Researcher: What stands out at this site?

Modeller: A leucine in a target loop, between an isoleucine and a glycine, which the nanobody meets with both its framework and CDR3. The target is a secretion system C-terminal sorting domain-containing protein from unclassified Ignavibacteriota, possibly just one domain of it. Every structure and outcome here is computed, with verdicts coming from a predicted interface rather than an experiment.

Researcher: These are the sequences, numbered sequentially rather than by an antibody scheme.

Target: MVQNYPNPFNPSTIIKYQPPADGLVTLRIYDILGKEITTLVNGKQSSGVYEVVFDASQLASGIYVYRLDIISAADSKSVNYTSAKKMLLVK

Starting nanobody: QVQLVESGGGLVQAGDSLRLSCAASGRISNLKAMGWFRQAPGKERERVASILLFEDFADYADSVKGRFTISRDNAKRTLYLQMNTLKPEDTAVYYCAARDWDDNEYWGQGTQVTVSS

This is the structural model for those sequences.
Amino acid sequence: MVQNYPNPFNPSTIIKYQPPADGLVTLRIYDILGKEITTLVNGKQSSGVYEVVFDASQLASGIYVYRLDIISAADSKSVNYTSAKKMLLVK
Amino acid sequence: QVQLVESGGGLVQAGDSLRLSCAASGRISNLKAMGWFRQAPGKERERVASILLFEDFADYADSVKGRFTISRDNAKRTLYLQMNTLKPEDTAVYYCAARDWDDNEYWGQGTQVTVSS
């Protein structure tokens, strides 16, 4: 998963990711205290390149974390891929 | 339920170091974040340092950056705050806090840190 661009951002940024295989993909946003802010992606996706826009117009300036999880359809008990990165909202 | 118990507070002089510990017990496998907060008399409680457990992302308040370090042991049962170069303005009750994946918050009882000049 690639660092969001722009970063710092105001109020929107693009998160690009590339599932290496088909699976259930979740992309969630947290604050630095671990509070879930929103879920940007929650569904089946084939392998490939994806972009999503995160609109933080309703959020305060600060650091947020985005986390990508991919679960294989063949093994729903384990995460095949996980990645997380920080992003900085400057309003 | 999660129980948090802080220890390691005390009276120290400016420039000294102190290490706080937070022992966590109960359903700790479901925690996603932990942190240290402090409250001086007559002031609002403020975040000192926090860590996201799923990626070990640590973050610090500007007032403590470079002086304080948050860490945890390999078993993830104890959270630490190493406080170096202590200043009188660091005087406060320090609280350990945790958040689980259901977004429940847990707080310890607090430990007093007093820094004299």

Mutations are always in the nanobody, and each candidate is built on and compared with the best design so far. What about serine 50 to leucine with phenylalanine 54 to tyrosine, both in CDR2?

Modeller: Ser50 hydrogen-bonds to the target's Ile32 backbone, and Phe54 rests against its Tyr30 and Arg67. The pair is predicted to be very harmful, leaving no reliable pose. Leucine lacks serine's hydroxyl, which may explain it, though tyrosine could share the blame.

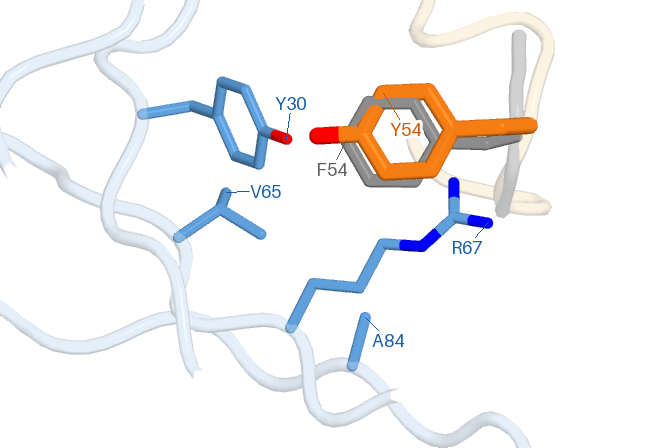
Phenylalanine 54 to tyrosine, overlaid on the earlier pose near target Tyr30 and Arg67, with the old side chain gray, the new orange and the target blue. Each close-up shows one of several predicted models, with close polar atoms joined by dashes; a bond that most other predictions lack is treated as absent in the text.

Researcher: And serine 50 to tyrosine with leucine 52 to phenylalanine?

Modeller: Ser50 has that backbone bond, while Leu52 in CDR2 touches target Val65. Predicted binding diminishes sharply, and the arrangement becomes uncertain. Two added rings may crowd the target's loop.

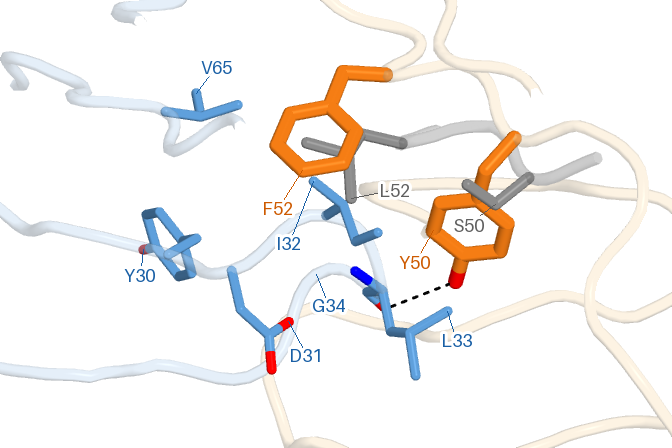
Serine 50 to tyrosine and leucine 52 to phenylalanine, near target Ile32 and Val65.

Researcher: Lysine 32 to glutamine in CDR1, with arginine 99 to leucine in CDR3?

Modeller: Lys32 hydrogen-bonds to the target's Gly34 backbone. Arg99 bonds to its Leu33 backbone and lies against its Gly34 and Lys35. This candidate is predicted to be severely harmful. No dependable pose emerges, perhaps because shorter, uncharged side chains cannot keep those bonds.

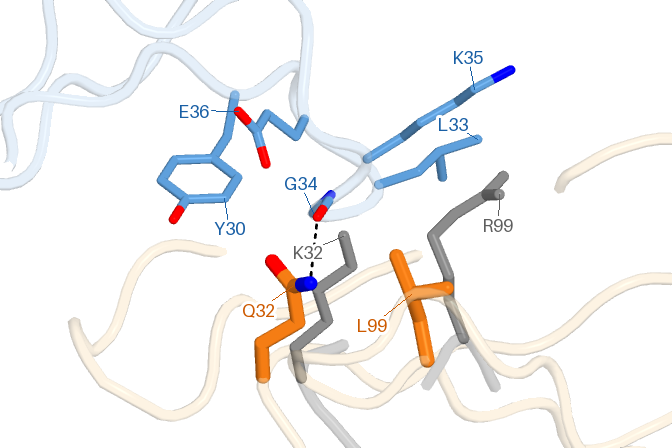
Lysine 32 to glutamine and arginine 99 to leucine, near target Leu33, Gly34 and Lys35.

Researcher: How about leucine 52 to tyrosine and alanine 58 to valine?

Modeller: Leu52 meets target Val65, whereas Ala58, also in CDR2, has no steady partner. Together the mutations are predicted to diminish binding greatly. The placement is unresolved, but an aromatic ring may again be too large at 52.

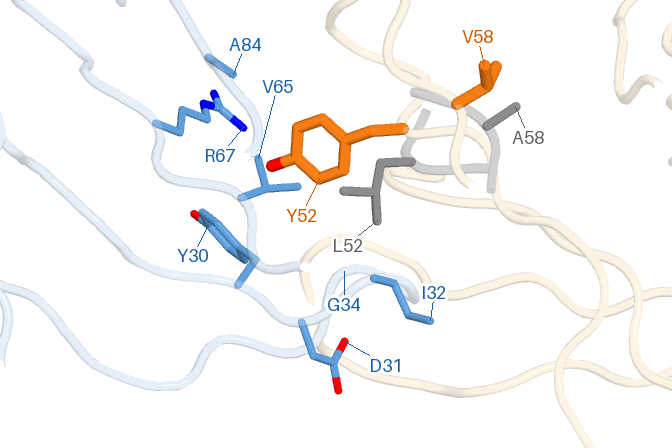
Leucine 52 to tyrosine and alanine 58 to valine, with target Ile32 and Val65.

Researcher: Suppose we change lysine 32 to tryptophan and phenylalanine 57 to tryptophan.

Modeller: Lys32 holds the target's Gly34, and Phe57 in CDR2 leans on its Val65 and Lys86. The prediction is very harmful, with no trustworthy complex. Losing lysine's bond is a plausible cause, but the two effects cannot be separated.

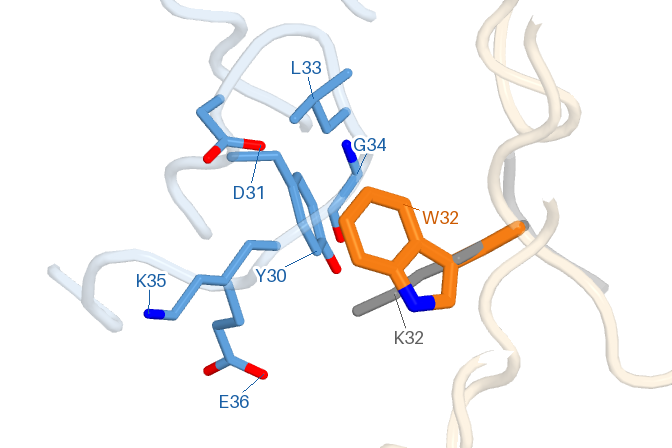
Lysine 32 to tryptophan, overlaid on the earlier pose near target Gly34.

Researcher: Glutamate 55 to proline with phenylalanine 57 to leucine?

Modeller: Glu55 in CDR2 sits against target Ala84, and Phe57 against target Val65 and Lys86. These are predicted to be harmless but bring no gain, so the starting design stays. Pro55 grazes the target's Thr82 and Ala84, and Leu57 its Val65, Ala84 and Lys85. Neither original side chain seems indispensable.

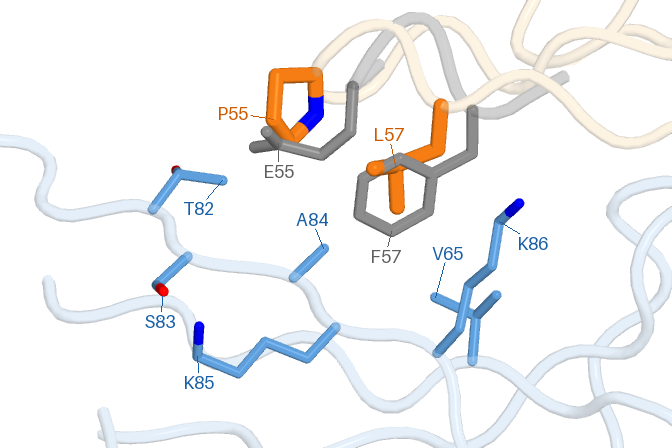
Glutamate 55 to proline and phenylalanine 57 to leucine, near target Val65, Thr82, Ala84 and Lys85.

Researcher: What of leucine 52 to isoleucine and glutamate 55 to alanine?

Modeller: The old residues touch the target's Val65 and Ala84, respectively. A large boost to binding is predicted, making this the best design so far, and both mutations carry forward. Ile52 now packs against target Ile32, while Ala55 only brushes target Ala84. Isoleucine's branching may fit the loop better, and alanine removes a charge from beside a nonpolar residue. Either could be responsible.

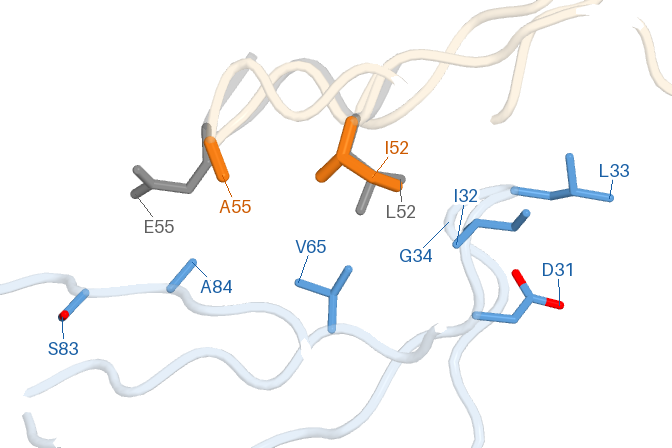
Leucine 52 to isoleucine and glutamate 55 to alanine, near target Ile32, Val65 and Ala84.

Researcher: Now lysine 32 to asparagine, phenylalanine 54 to glutamine and alanine 55 to phenylalanine?

Modeller: Lys32 bonds to target Gly34. Phe54 by now covers the target's Tyr30, Val65, Arg67 and Ala84, which last Ala55 also skims. The combination is predicted to be harmful. Phe55 takes over Phe54's patch, but Asn32 and Gln54 make only glancing contact, and Ser50 loses its backbone bond. Despite some new packing elsewhere, moving the ring apparently fails to offset the lost hydrogen bonds.

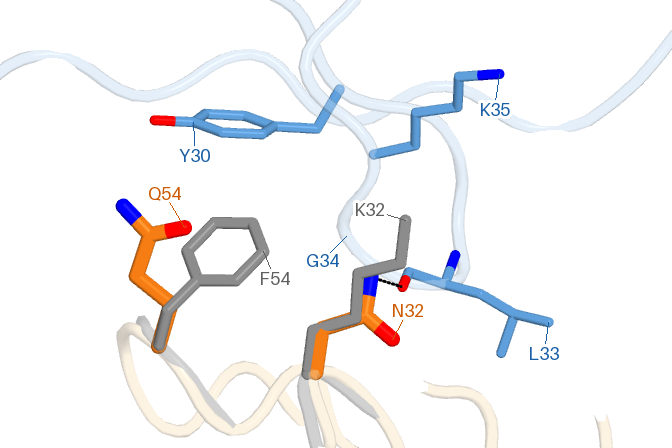
Lysine 32 to asparagine and phenylalanine 54 to glutamine near target Tyr30 and Gly34, with the old binder overlaid on the new pose.

Researcher: Lysine 32 to alanine with phenylalanine 57 to proline?

Modeller: Lys32 grips target Gly34, and Phe57 now spans the target's Val65, Ala84, Lys85 and Lys86. Binding is predicted to diminish steeply, with no settled pose. Alanine's side chain cannot hydrogen-bond, and proline may distort CDR2.

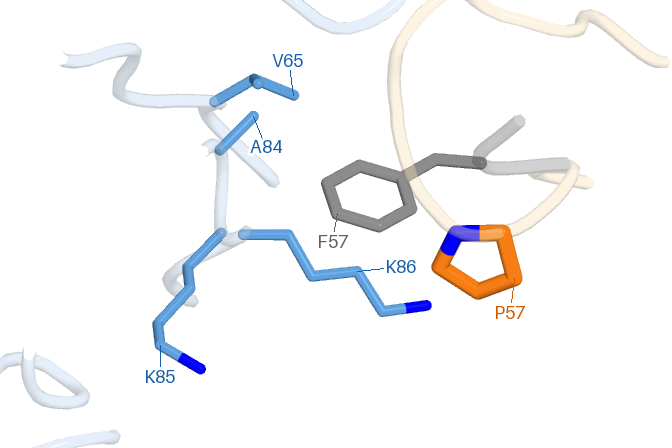
Phenylalanine 57 to proline, overlaid on the earlier pose near target Val65, Ala84 and Lys86.

Researcher: And lysine 32 to leucine with serine 50 to leucine?

Modeller: The originals bond to the target's backbone at Gly34 and Ile32. Replacing them is predicted to be highly harmful. The nanobody finds no convincing position, probably because hydrocarbon side chains cannot satisfy polar backbone groups.

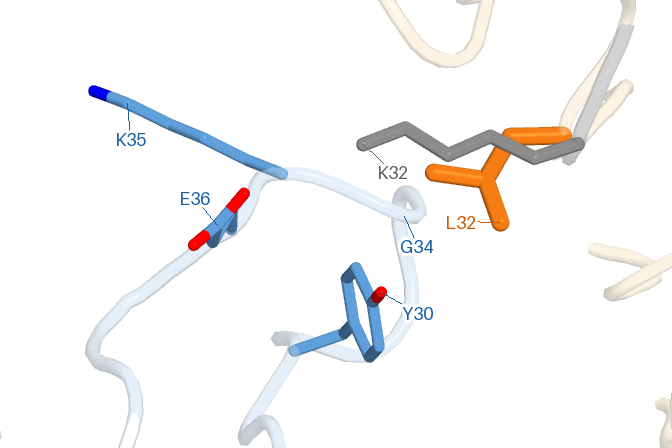
Lysine 32 to leucine, overlaid on the earlier pose near target Gly34.

Researcher: Consider alanine 55 to leucine, aspartate 59 to glutamate and aspartate 103 to tryptophan.

Modeller: Ala55 brushes target Ala84, and Asp59 in CDR2 now only skims target Ile32 and Ile63. Asp103 in CDR3 lies near the similarly charged target Glu36. The set is predicted to diminish binding drastically. No clear pose remains, and those contacts do not explain why.

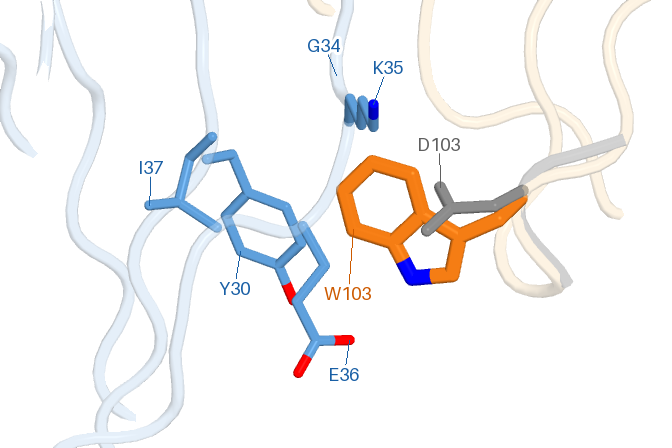
Aspartate 103 to tryptophan, overlaid on the earlier pose near target Lys35 and Glu36.

Researcher: Lysine 32 to tyrosine, phenylalanine 54 to asparagine and alanine 55 to phenylalanine?

Modeller: Lys32 binds the target's Gly34 backbone, Phe54 covers its Tyr30, Val65, Arg67 and Ala84, and Ala55 grazes its Ala84. This is predicted to be very harmful, and the pose is unreliable. Giving up both the lysine and the ring at 54 may cost too much.

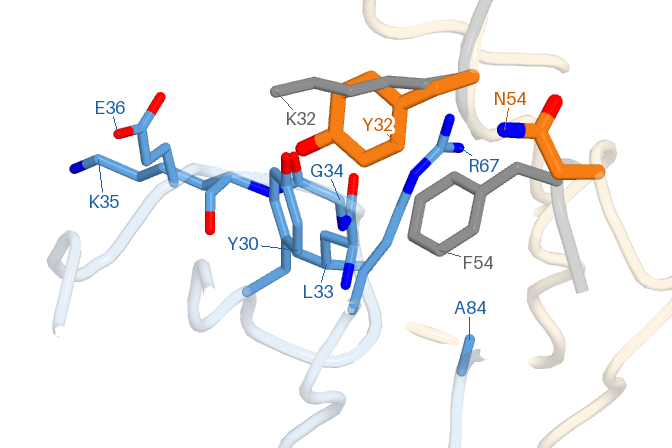
Lysine 32 to tyrosine and phenylalanine 54 to asparagine, overlaid on the earlier pose near target Tyr30, Gly34 and Arg67.

Researcher: What about lysine 32 to glutamate, alanine 33 to tyrosine and isoleucine 52 to leucine?

Modeller: Lys32 bonds to target Gly34, its neighbour Ala33 lightly touches target Leu33 and Gly34, and Ile52 meets target Ile32. Predicted binding diminishes heavily, without a credible pose. Glutamate cannot donate lysine's hydrogen bond, and tyrosine may not fit where alanine did.

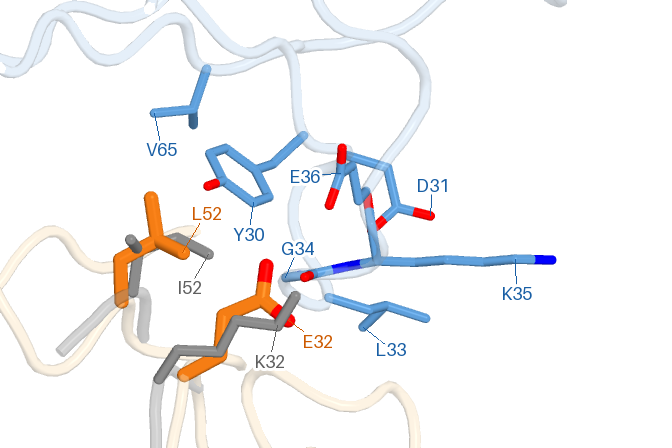
Lysine 32 to glutamate and isoleucine 52 to leucine, overlaid on the earlier pose near target Gly34 and Val65.

Researcher: Serine 50 to glycine with phenylalanine 54 to tyrosine?

Modeller: Ser50 bonds to the target's Ile32, and Phe54 covers the patch around its Val65. The pair is predicted to be strongly harmful, with no firm placement. Glycine adds no bulk, which points to the missing hydroxyl, but Tyr54 is again an equally possible cause.

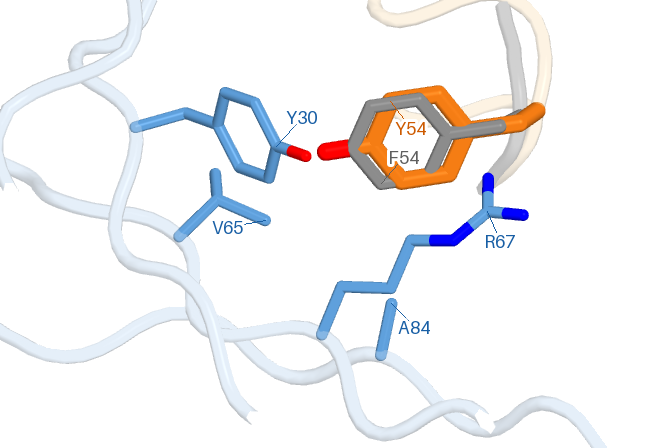
Phenylalanine 54 to tyrosine, overlaid on the earlier pose near target Tyr30, Val65, Arg67 and Ala84.

Researcher: Isoleucine 52 to threonine and arginine 99 to glutamine?

Modeller: Ile52 presses on the target's Ile32, while Arg99 bonds to its Leu33 backbone. These mutations are predicted to diminish binding markedly, and the complex is poorly defined. Threonine offers less nonpolar surface, and glutamine may lack arginine's reach.

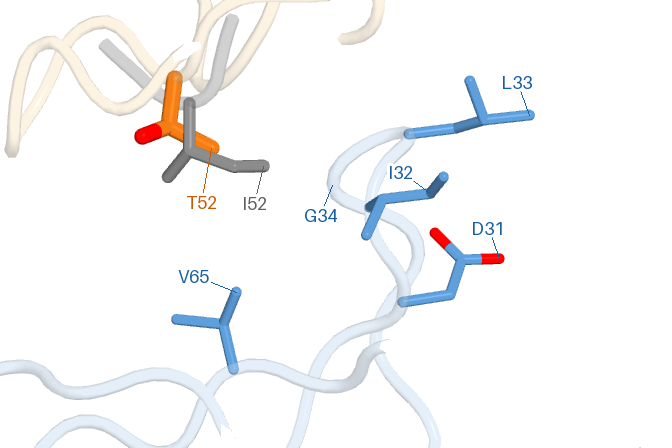
Isoleucine 52 to threonine, overlaid on the earlier pose near target Ile32 and Leu33.

Researcher: How do alanine 55 to isoleucine and aspartate 59 to asparagine fare?

Modeller: Ala55 only skims the target's Ala84, as Asp59 does its Ile32 and Ile63. The pair is predicted to be helpful and joins the best design so far. Ile55 packs against target Ala84 and Lys85, and Asn59 hydrogen-bonds to the target's Ile32 backbone. Phe57 shifts toward target Ile63. Asparagine's amide can donate a bond where aspartate cannot, though isoleucine's extra surface may matter as much.

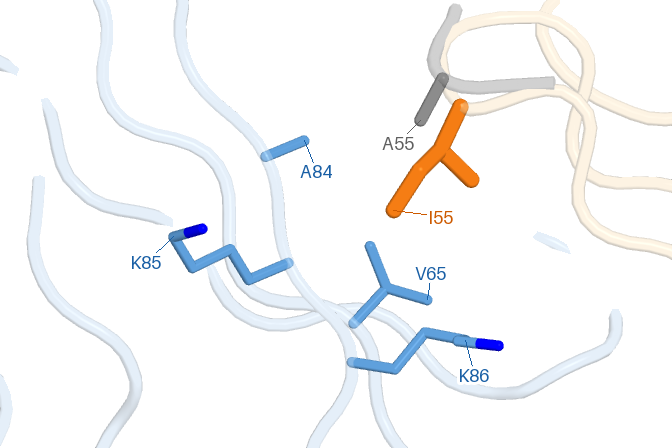
Alanine 55 to isoleucine, near target Ala84 and Lys85.

Researcher: Serine 50 to arginine with phenylalanine 57 to valine?

Modeller: Ser50 still bonds to target Ile32, and Phe57 lies on target Ile63 and Lys86. The predicted effect is very harmful, leaving the pose in doubt. Arginine may be too long for serine's place, and valine too short to reach the target's strands.

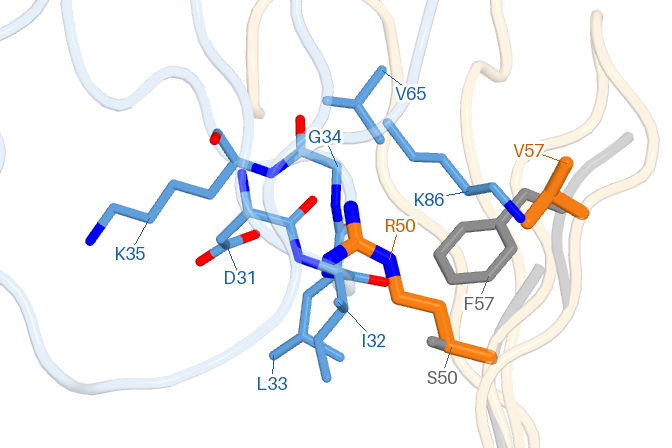
Serine 50 to arginine and phenylalanine 57 to valine, overlaid on the earlier pose near target Ile32 and Lys86.

Researcher: And phenylalanine 57 to glutamine with aspartate 103 to tyrosine?

Modeller: Phe57 touches the target's Ile63 and Lys86, and Asp103 now hydrogen-bonds to its Glu36 backbone despite their like charges. Binding is predicted to diminish greatly, with no assured pose. Glutamine may suit that largely nonpolar surface poorly, and tyrosine may break the bond.

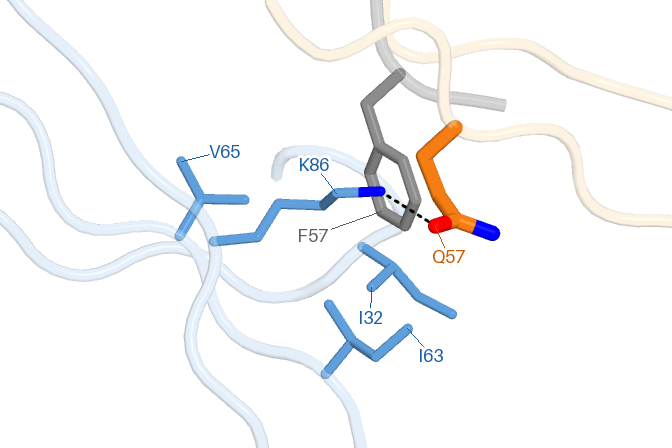
Phenylalanine 57 to glutamine, near target Ile63 and Lys86.

Researcher: What about phenylalanine 57 to tryptophan, aspartate 102 to serine and asparagine 104 to glutamine?

Modeller: Phe57 rests on target Ile63 and Lys86, while the two CDR3 residues have no lasting target contact. This candidate is predicted to boost binding, and all three mutations are kept. Trp57 spreads over the target's Ile32, Ile63, Val65 and Lys86, whereas Ser102 and Gln104 still have no steady partner. The larger ring is the likeliest reason, though it is not isolated. Its earlier poor showing may therefore reflect the accompanying loss of Lys32, or the different background.

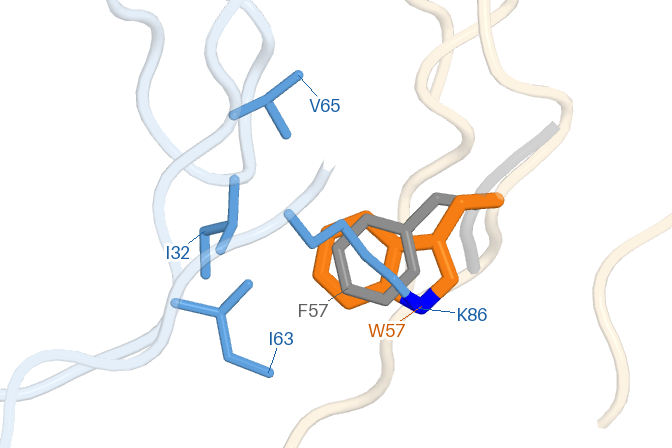
Phenylalanine 57 to tryptophan, near target Ile32, Ile63, Val65 and Lys86.

Researcher: Which design is best overall?

Modeller: That one. It differs from the start at Ile52, Ile55, Trp57, Asn59, Ser102 and Gln104, and is predicted to bind far better, with a confidently modelled interface.

Final nanobody: QVQLVESGGGLVQAGDSLRLSCAASGRISNLKAMGWFRQAPGKERERVASIILFIDWANYADSVKGRFTISRDNAKRTLYLQMNTLKPEDTAVYYCAARDWSDQEYWGQGTQVTVSS

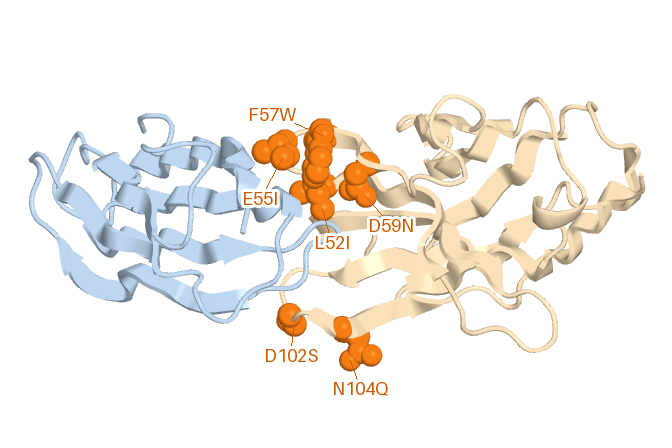
The final complex, with the target pale blue, the binder pale orange and side chains that differ from the start as orange spheres.

Researcher: So what does this target want from a binder?

Modeller: The predictions favor hydrogen bonds to its loop backbone: the nanobody's Ser50 and Asn59 to target Ile32, Arg99 to target Leu33, Lys32 to target Gly34, and Asp103 to target Glu36. Around these they favor nonpolar packing. The nanobody's Ile52 and framework Phe37 and Arg47 surround target Leu33, its Phe54 and Trp101 cover target Tyr30 and Arg67, and its Ile55 and Trp57 lie on the strands around target Val65 and Lys86.

They disfavor replacing the nanobody's Lys32, Ser50, Phe54 or Arg99, putting an aromatic ring at 52 or 103, or placing proline, valine or glutamine at 57. Since mutations always come in groups here, these are patterns rather than verdicts on single residues.